The binding site on adenosylcobinamide kinase poses a mixed chemical problem. Its strands present largely aliphatic side chains, which a partner can shield from water, while the backbone edge and the charged and amide groups nearby need hydrogen bonds if they are covered.

Target sequence: MTKRTILLIGGARSGKSNYAEALARETGDDVLFVATAEAGDDEMKRRIEVHKKARPAHWHTLETSCGVGGCIAEDKRIYDVVVLDCITPLTTNVLCKHMAVDGDDVSETAVENDVKVKINSIIEAMRQSSATYIIVSNEVGEGIIPLGASTRIYRDVLGRANQMLANACDEVYLMVAGIPLRIKPQ

Starting minibinder, 65 residues: QWKVIGTIEIDGKEHEIWVPAEQEDLYLVKAERIENYILLTLLIKNEDGEWDEVEALVPVSFVQQ

Computed backbone of the complex, before any changes:
């Protein structure tokens, strides 16, 4: 199997997660699914459990929100595919941790540097792996207009994370209404 | 299998937009640059056989690199 590095970007209802799972099923049987969402309340916890049960039972799941690259590196198993769903909670978790310490004084530069370290760790894991990587992230420009400092920091930092991943991946797709638009390679 | 549905012109250079070759229910209406993004206007045929206009944003940097 030829290794692929794939970034899927899209909005909440773009079909990006479904497409990631379909690609993983087509690529191989040994899949590591890295789930980054954290349960903040009972509704979110239920959603996480529903998504977990919908995935094939034989896939290995790694649940982590912040140490993704390190956790992948510590997993000694050999996989055909690594699915990372999604970069967005990683970014929001970093921002939330900084806000908890700094409040209204939170620094975009400090958040950005922290996110860059985590994204670089993922890129390093991807580069050193024989597995196909399918990375899912949100589109930054999906009609959101930042009104506060934390919203602006989130948008700018996620955009920079997506840029780093787009540069590092061989394939980049924009998901629209379940349809993949191939942006890279052209 | 992939096919070109249109092109984006950025600074005098054309860049292709690709979709699966079997995708019959999608057309690119226009692509226009807004700051650091390209706004894509697409016509996509829904399950009822009607055409919906959908907009999507692509960073210019993704297209040029």
């Amino acid at each position: 199997m030829t290794k692929r590095t794939i970034l899927l970007i899209g909005g909440a209802r773009s079909g990006k997660s479904n497409y990631a799972e379909a690609l993983a099923r087509e690529t191989g049987d040994d899949v590591l699914f890295v789930a980054t969402a954290e349960a903040g309340d009972d509704e979110m916890k239920r959603r996480i459990e529903v998504h977990k049960k919908a995935r094939p039972a034989h896939w290995h799941t790694l649940e982590t929100s912040c140490g993704v690259g390190g956790c992948i590196a510590e997993d000694k198993r050999i996989y055909d595919v690594v699915v990372l769903d999604c970069i967005t909670p990683l970014t929001t978790n970093v921002l939330c941790k900084h806000m908890a310490v700094d409040g209204d004084d939170v620094s975009e530069t400090a958040v950005e540097n922290d996110v860059k370290v985590k994204i670089n760790s993922i890129i390093e894991a991807m580069r050193q792996s024989s597995a196909t990587y399918i990375i899912v992230s949100n589109e930054v420009g999906e009609g959101i207009i930042p009104l506060g400092a934390s919203t602006r920091i989130y948008r700018d930092v996620l955009g920079r994370a997506n840029q780093m991943l787009a540069n590092a991946c061989d394939e980049v797709y924009l998901m629209v209404a379940g349809i993949p638009l191939r942006i890279k390679p052209q | 299998q992939w096919k070109v549905i249109g092109t984006i012109e950025i600074d005098g250079k054309e860049h292709e937009i690709w979709v699966p070759a079997e995708q019959e229910d999608l057309y690119l209406v226009k692509a226009e640059r807004i700051e650091n993004y390209i706004l894509l206007t697409l016509l996509i045929k829904n399950e009822d056989g009607e055409w919906d206009e959908v907009e999507a944003l692509v960073p210019v940097s993704f297209v040029q690199q």

The binder's second strand pairs with the target backbone at R182, its sheet covers target V176, I179 and L181, and its helix meets target I9 and the helix around Q163. All structures and outcomes here are model predictions, not experimental measurements. Swaps always refer to binder positions.

## Variant 1: I38V

Binder I38, in the fourth strand, has no stable contact with the target. Versus the starting design, the I38V variant is probably an equally good binder. Valine makes no stable contact either, which may explain why trimming a methyl group matters little, although binder L42 loses touch with target L181. The swap is not kept.

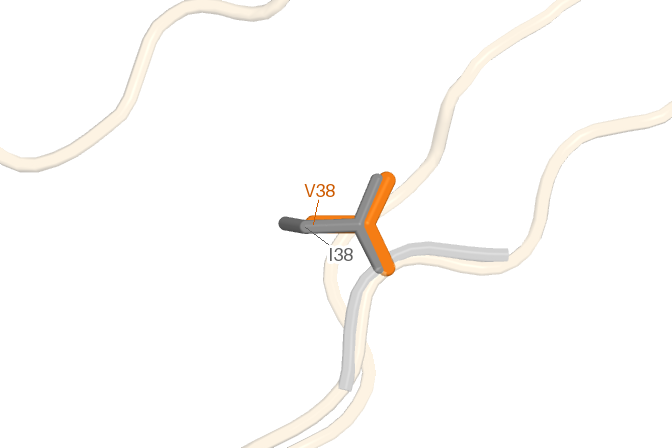
I38V, with no target residue near enough to draw; close-ups show old side chains in gray, new ones in orange and target residues in blue. These views use one predicted model apiece and draw its polar contacts as dashes; the text follows the consensus of the predictions, so the two can differ.

## Variant 2: W2F+L26P+A56S

Binder W2, in the first strand, rests on target Y173, P180 and R182. Third-strand L26 meets target I179, and fifth-strand A56 grazes target E139, L174 and V176. Against the target, this form is predicted to perform worse than the starting design. F2 gives up target P180, P26 still meets I179, and S56 leans on V176, while binder Q23, L42 and V58 all lose packing. The smaller ring or a strand-disrupting proline could be responsible.

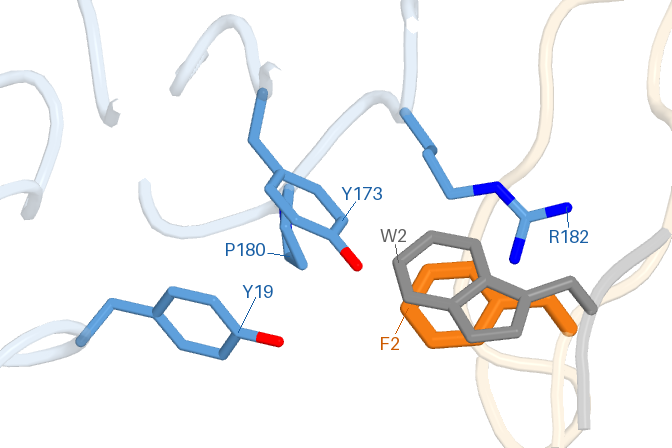
W2F beside target Y173, P180 and R182.

## Variant 3: W18E+L42Y+Q65D

Binder W18 pairs backbone to backbone with target R182 and lies against R182 and Q186. Fourth-strand L42 covers target V176 and L181, and terminal Q65 brushes target K184. When these swaps enter the starting design, predicted binding is greatly weakened. No reliable bound arrangement emerges, so contacts cannot explain the loss. Exchanging a broad ring for a charge, or crowding an aliphatic patch with tyrosine, may contribute.

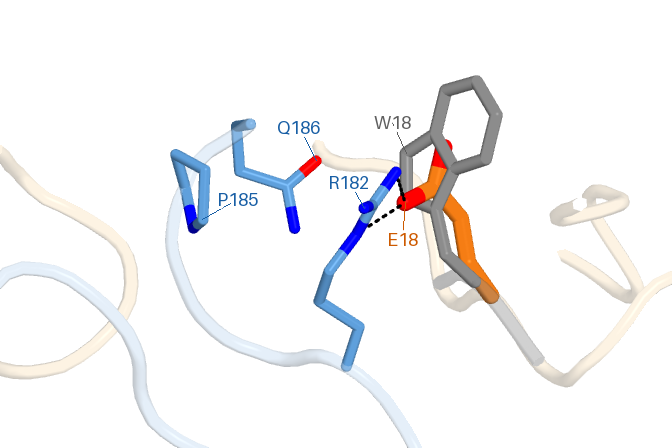
W18E with target R182, P185 and Q186.

## Variant 4: E16N

Binder E16, in the second strand, hydrogen-bonds through its backbone to target Q186. Versus the starting design, the E16N variant is probably the stronger binder, and it becomes the best design so far. N16 only skims target R182 and Q186, so the contacts do not account for the gain. Removing a negative charge near the end of the target chain is one possible benefit.

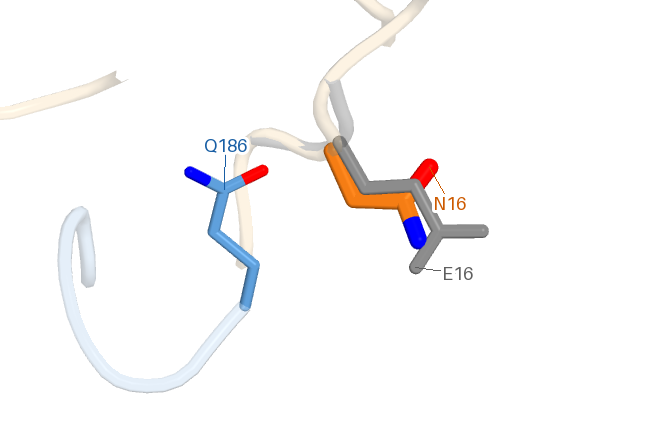
E16N next to target Q186.

## Variant 5: I44L+Q65N

Binder I44, in the fourth strand, sits against target I179, while Q65 now grazes target Q163 and N167. Against the target, this form is expected to perform on a par with the best design so far. L44 lightly touches target A177 and I179, N65 brushes A166, N167 and K184, and binder F62 gains contact with target I9. Both swaps conserve side-chain character, which may be why little changes. Neither is kept.

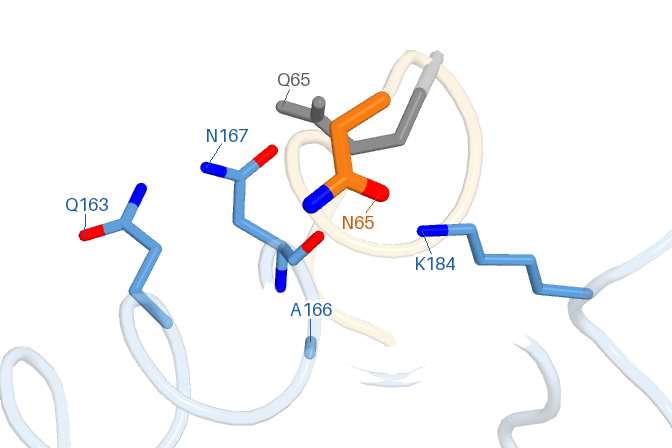
Q65N near target Q163, A166, N167 and K184.

## Variant 6: V29A+I44V

Binder V29, in the third strand, has no lasting target contact, and I44 meets target I179. When V29A+I44V is introduced into the best design so far, modelled binding is improved, and both swaps carry forward. A29 remains out of contact, and V44 only grazes target A177 and I179. No added contact explains this; smaller side chains might let the sheet settle better, but neither swap can be credited alone.

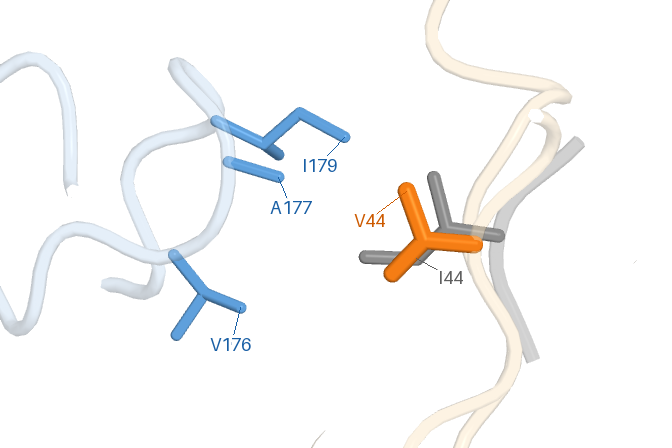
I44V beside target V176, A177 and I179.

## Variant 7: N16Q+L40W

Binder N16 now hydrogen-bonds to the backbone of target Q186, and fourth-strand L40 just reaches target L174 and L181. Versus the best design so far, this variant is probably a much weaker binder. Q16 bonds through its backbone to target Q186 and W40 presses on L174 and L181, but binder H15 stops packing against Q186. The indole may be too bulky here despite its closer contact, though the longer amide could share the blame.

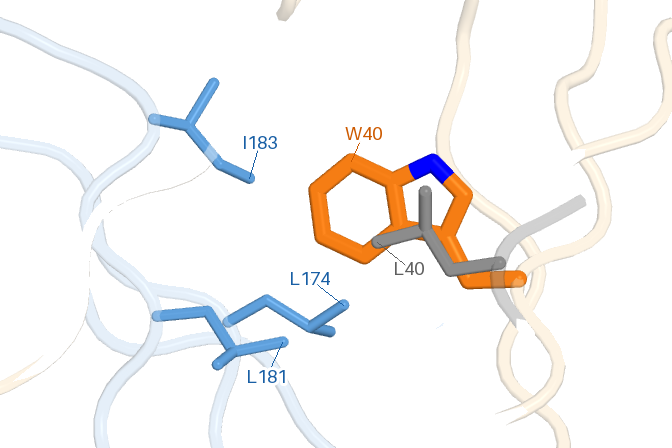
L40W with target L174, L181 and I183.

## Variant 8: H15L+I17Q+V19Y

Along the binder's second strand, H15 touches and hydrogen-bonds to target Q186, while I17 and V19 both rest on target L181. Against the target, this form is predicted to perform far worse than the best design so far. It cannot be placed on the target with confidence. Plausibly, a polar glutamine and a large tyrosine are poor partners for the target's leucine, but the three effects are not separated.

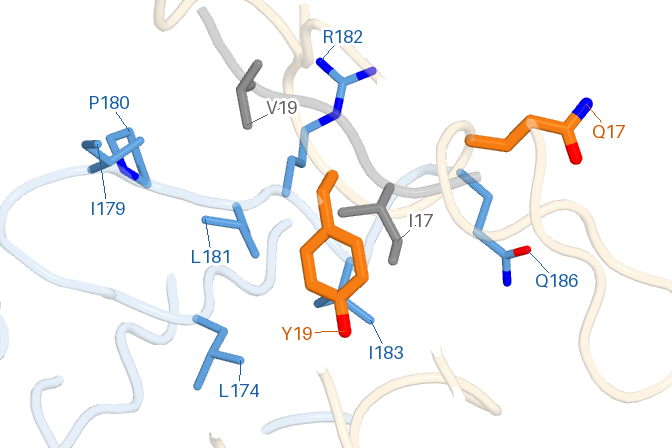
V19Y and I17Q, laid onto the earlier design's pose, near target I179, L181 and I183.

## Variant 9: H15Y

Binder H15, with its packing and hydrogen bond to target Q186, now changes alone. When H15Y is introduced into the best design so far, computed binding is left essentially unchanged. Tyrosine lies against target Q186 without the hydrogen bond, and binder W18 loses its packing there. That bond therefore seems dispensable, at least with a tyrosine ring in place. The design stays as it was.

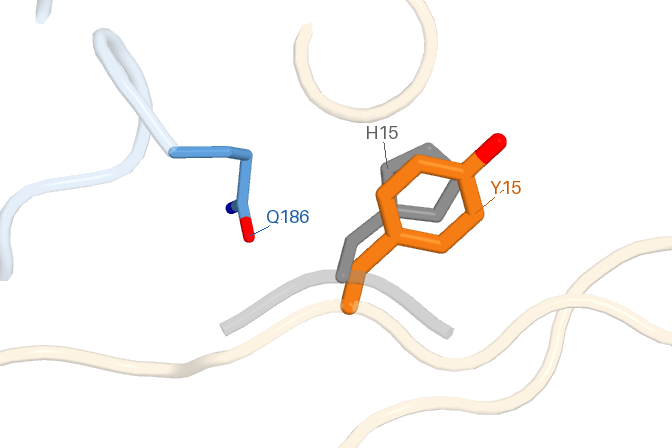
H15Y next to target Q186.

## Variant 10: H15Y+A56K

Binder H15 again starts against target Q186, and A56 makes only glancing contact with target L174 and V176. Against the target, this form is predicted to perform better than the best design so far, and both swaps are kept. Y15 behaves as before. K56 forms a salt bridge with target E139 and lies along L174 and V176, while binder L26 gains contact with V176 and L181. Since H15Y alone is neutral, lysine likely supplies the gain: its hydrocarbon stem suits the nonpolar patch and its charged tip suits the adjacent acid.

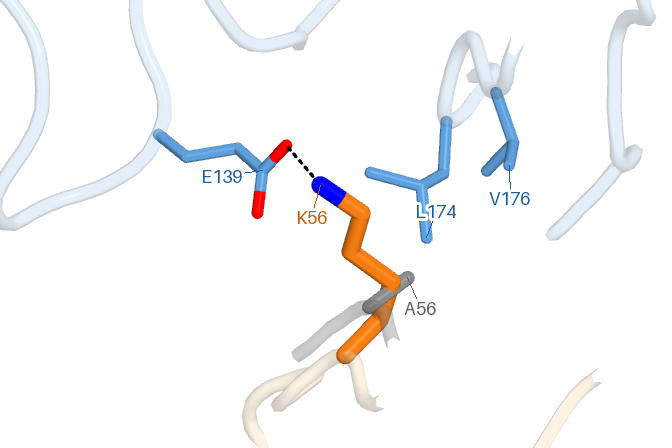
A56K with target E139, L174 and V176.

## Variant 11: Y15W+L42F+Q65R

Binder Y15 rests on target Q186, L42 covers target V176 and L181, and Q65 skims target N167 and K184. Versus the best design so far, this variant is probably a far weaker binder. W15 adds contact with target I183, F42 keeps leucine's partners, and R65 finds no steady partner. Binder L26 loses target L181, suggesting that a larger ring crowds the sheet, although no single swap is isolated.

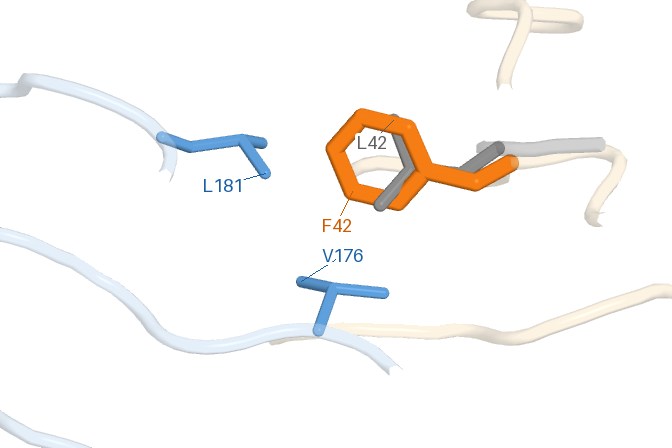
L42F beside target V176 and L181.

## Variant 12: Y15N+L40G

Binder Y15 lies against target Q186, and L40 lightly touches target L174 and L181. When Y15N+L40G is introduced into the best design so far, predicted binding is sharply weakened. There is no dependable model of the complex to inspect. Glycine may destabilize the strand and leave a cavity, while asparagine removes a ring from the interface edge.

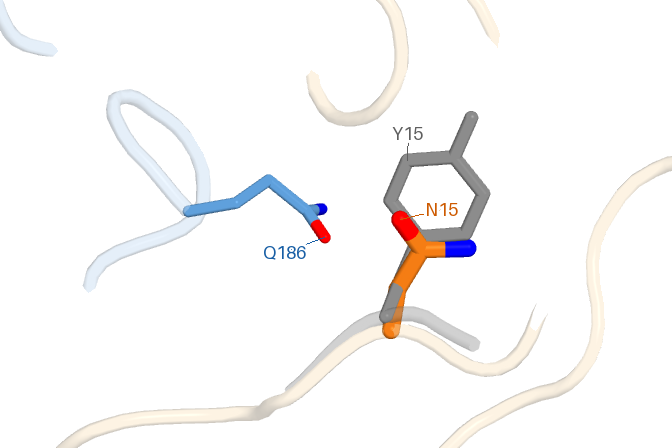
Y15N near target Q186.

## Variant 13: L26I+L40Y

Binder L26 now spans target V176, I179 and L181, while L40 grazes target L174 and L181. Against the target, this form is expected to perform about as well as the best design so far, and it is not adopted. I26 retains target I179 and L181, and Y40 makes no persistent contact. Position 40 can apparently hold a ring in this setting, perhaps because tyrosine does not press into the target as tryptophan does.

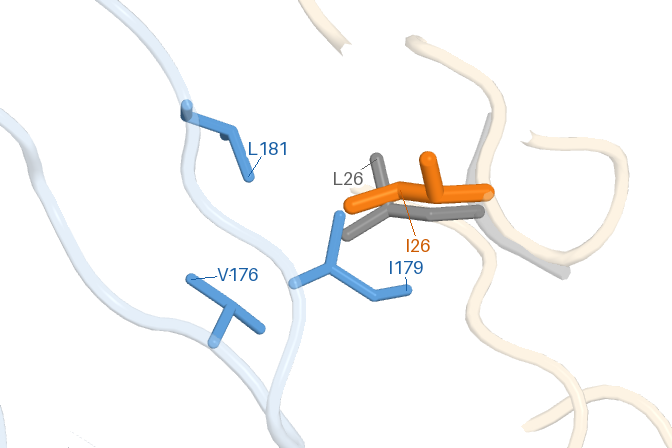
L26I with target V176, I179 and L181.

## Variant 14: W2L+L42A

Binder W2 covers target Y173, P180 and R182, and L42 covers target V176 and L181. Versus the best design so far, this variant is probably much the weaker binder. L2 holds only target R182, and A42 has no stable contact. Binder L26 and V58 also lose target L181 and I183, respectively. Shrinking both side chains likely leaves too much nonpolar surface uncovered.

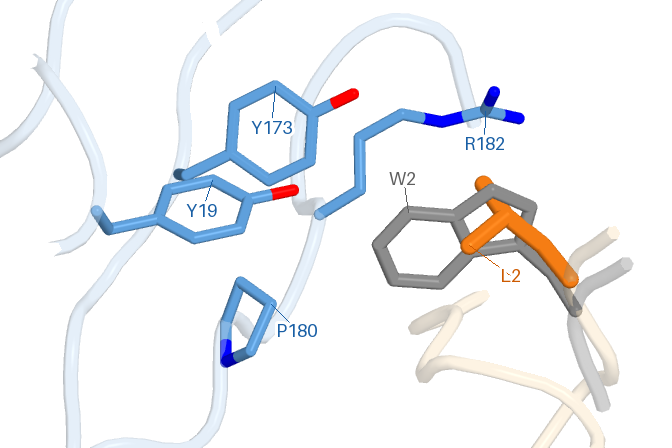
W2L beside target Y173, P180 and R182.

## Variant 15: L26I+Y27K+F62L

Binder L26 touches target V176, I179 and L181, while its neighbour Y27 has no steady target contact. In the binder's helix, F62 rests on target I9, N162, Q163 and A166. When these swaps enter the best design so far, modelled binding is improved, and all three carry forward.

I26 keeps the same partners and K27 stays out of contact. L62 lies against target I9 and I183, while binder V58 leaves I183. Binder W18 regains target Q186, and binder Q65 settles on target A166. Leucine may let the helix and tail seat better, but the gain belongs to the combination.

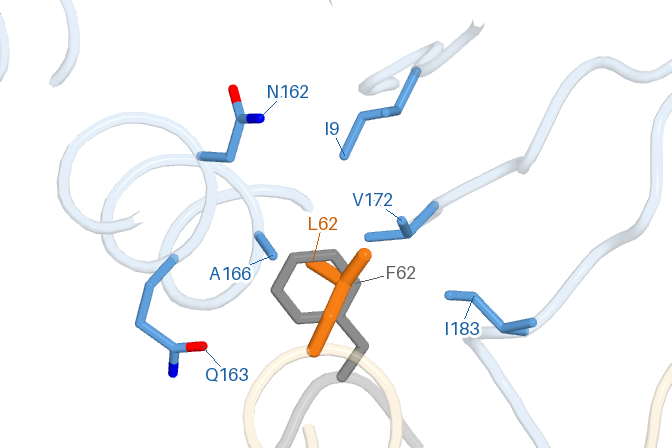
F62L among target I9, N162, Q163, A166 and I183.

## Variant 16: W2D+N16S+W18E

Binder W2 and W18 both lie against target R182, with W2 also on Y173 and P180 and W18 on Q186. The backbone of binder N16 bonds to target Q186. Against the target, this form is predicted to perform far worse than the best design so far. D2 and E18 each form a salt bridge with target R182, and the backbone bonds of S16 and E18 persist. However, most of the tryptophans' packing disappears, and binder L62 loses target I183. Charge pairs that compete with water seem a poor substitute for broad aromatic contact.

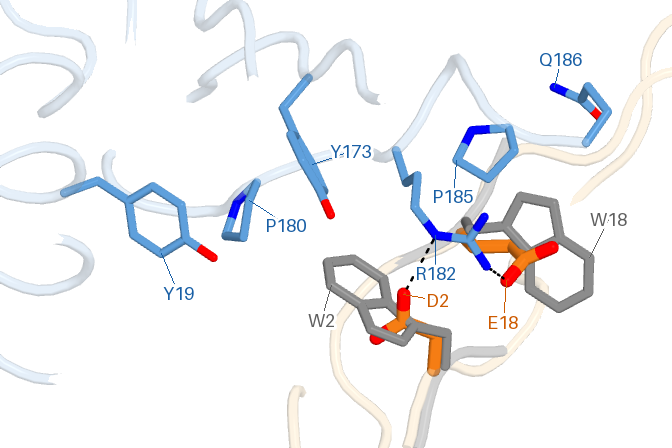
W18E and W2D with target Y173, P180, R182 and Q186.

## Variant 17: V19F+I26M

Binder V19 rests on target L181, and I26 spans target V176, I179 and L181. Versus the best design so far, this variant is probably a much weaker binder. F19 reaches target I179 as well as L181, and M26 keeps isoleucine's partners, but binder I17 loses target L181 and binder L62 loses target I183. The ring may wedge the surfaces apart, or flexible methionine may support the strand less well.

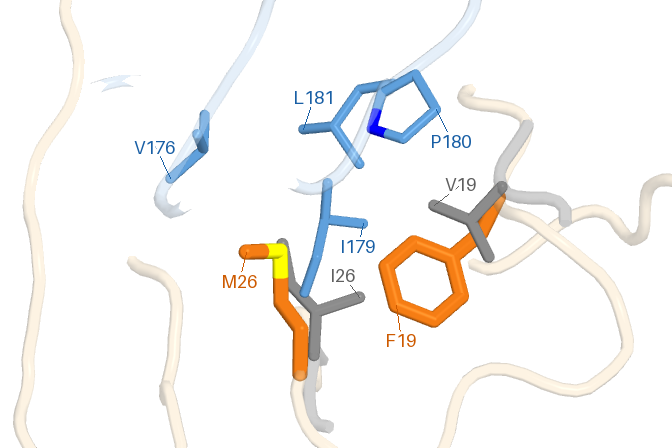
I26M and V19F near target V176, I179, P180 and L181.

## What the target wants from a binder

The best design overall is variant 15, which carries H15Y+E16N+L26I+Y27K+V29A+I44V+A56K+F62L. It is predicted to bind far better than the starting design, with a confidently modelled interface.

Final sequence: QWKVIGTIEIDGKEYNIWVPAEQEDIKLAKAERIENYILLTLLVKNEDGEWDEVEKLVPVSLVQQ

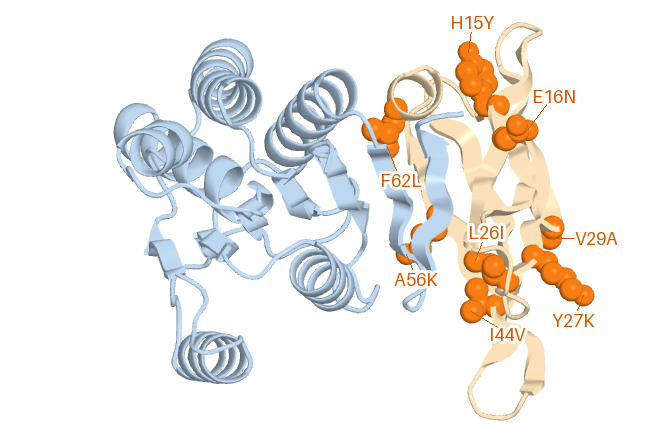
The whole final complex, with the target in pale blue, the binder in pale orange and side chains that differ from the start as orange spheres.

The predictions favor a sheet that pairs with the backbone of target R182 and covers V176, I179 and L181 with medium-sized aliphatic side chains, here binder I17, V19, I26 and L42. Beside this core, they favor tryptophans at binder positions 2 and 18, spread over target Y173, P180, R182 and Q186.

The best-isolated predicted gains are at the rim: asparagine in place of glutamate at binder position 16, and lysine at 56 to reach target E139. Position 15 accepts histidine or tyrosine. In the final model, binder L62 covers target I9 and I183, while polar S61 and Q65 hydrogen-bond to target Q163, and Q65 also to N167.

The predictions disfavor variants that put rings at binder positions 19 or 42, tryptophan or glycine at 40, proline at 26, alanine at 42, or smaller or acidic residues in place of the tryptophans. These warnings all come from combined swaps, so they are less certain individually. Together they suggest that an added contact or salt bridge is unlikely to help if it costs the packing around it.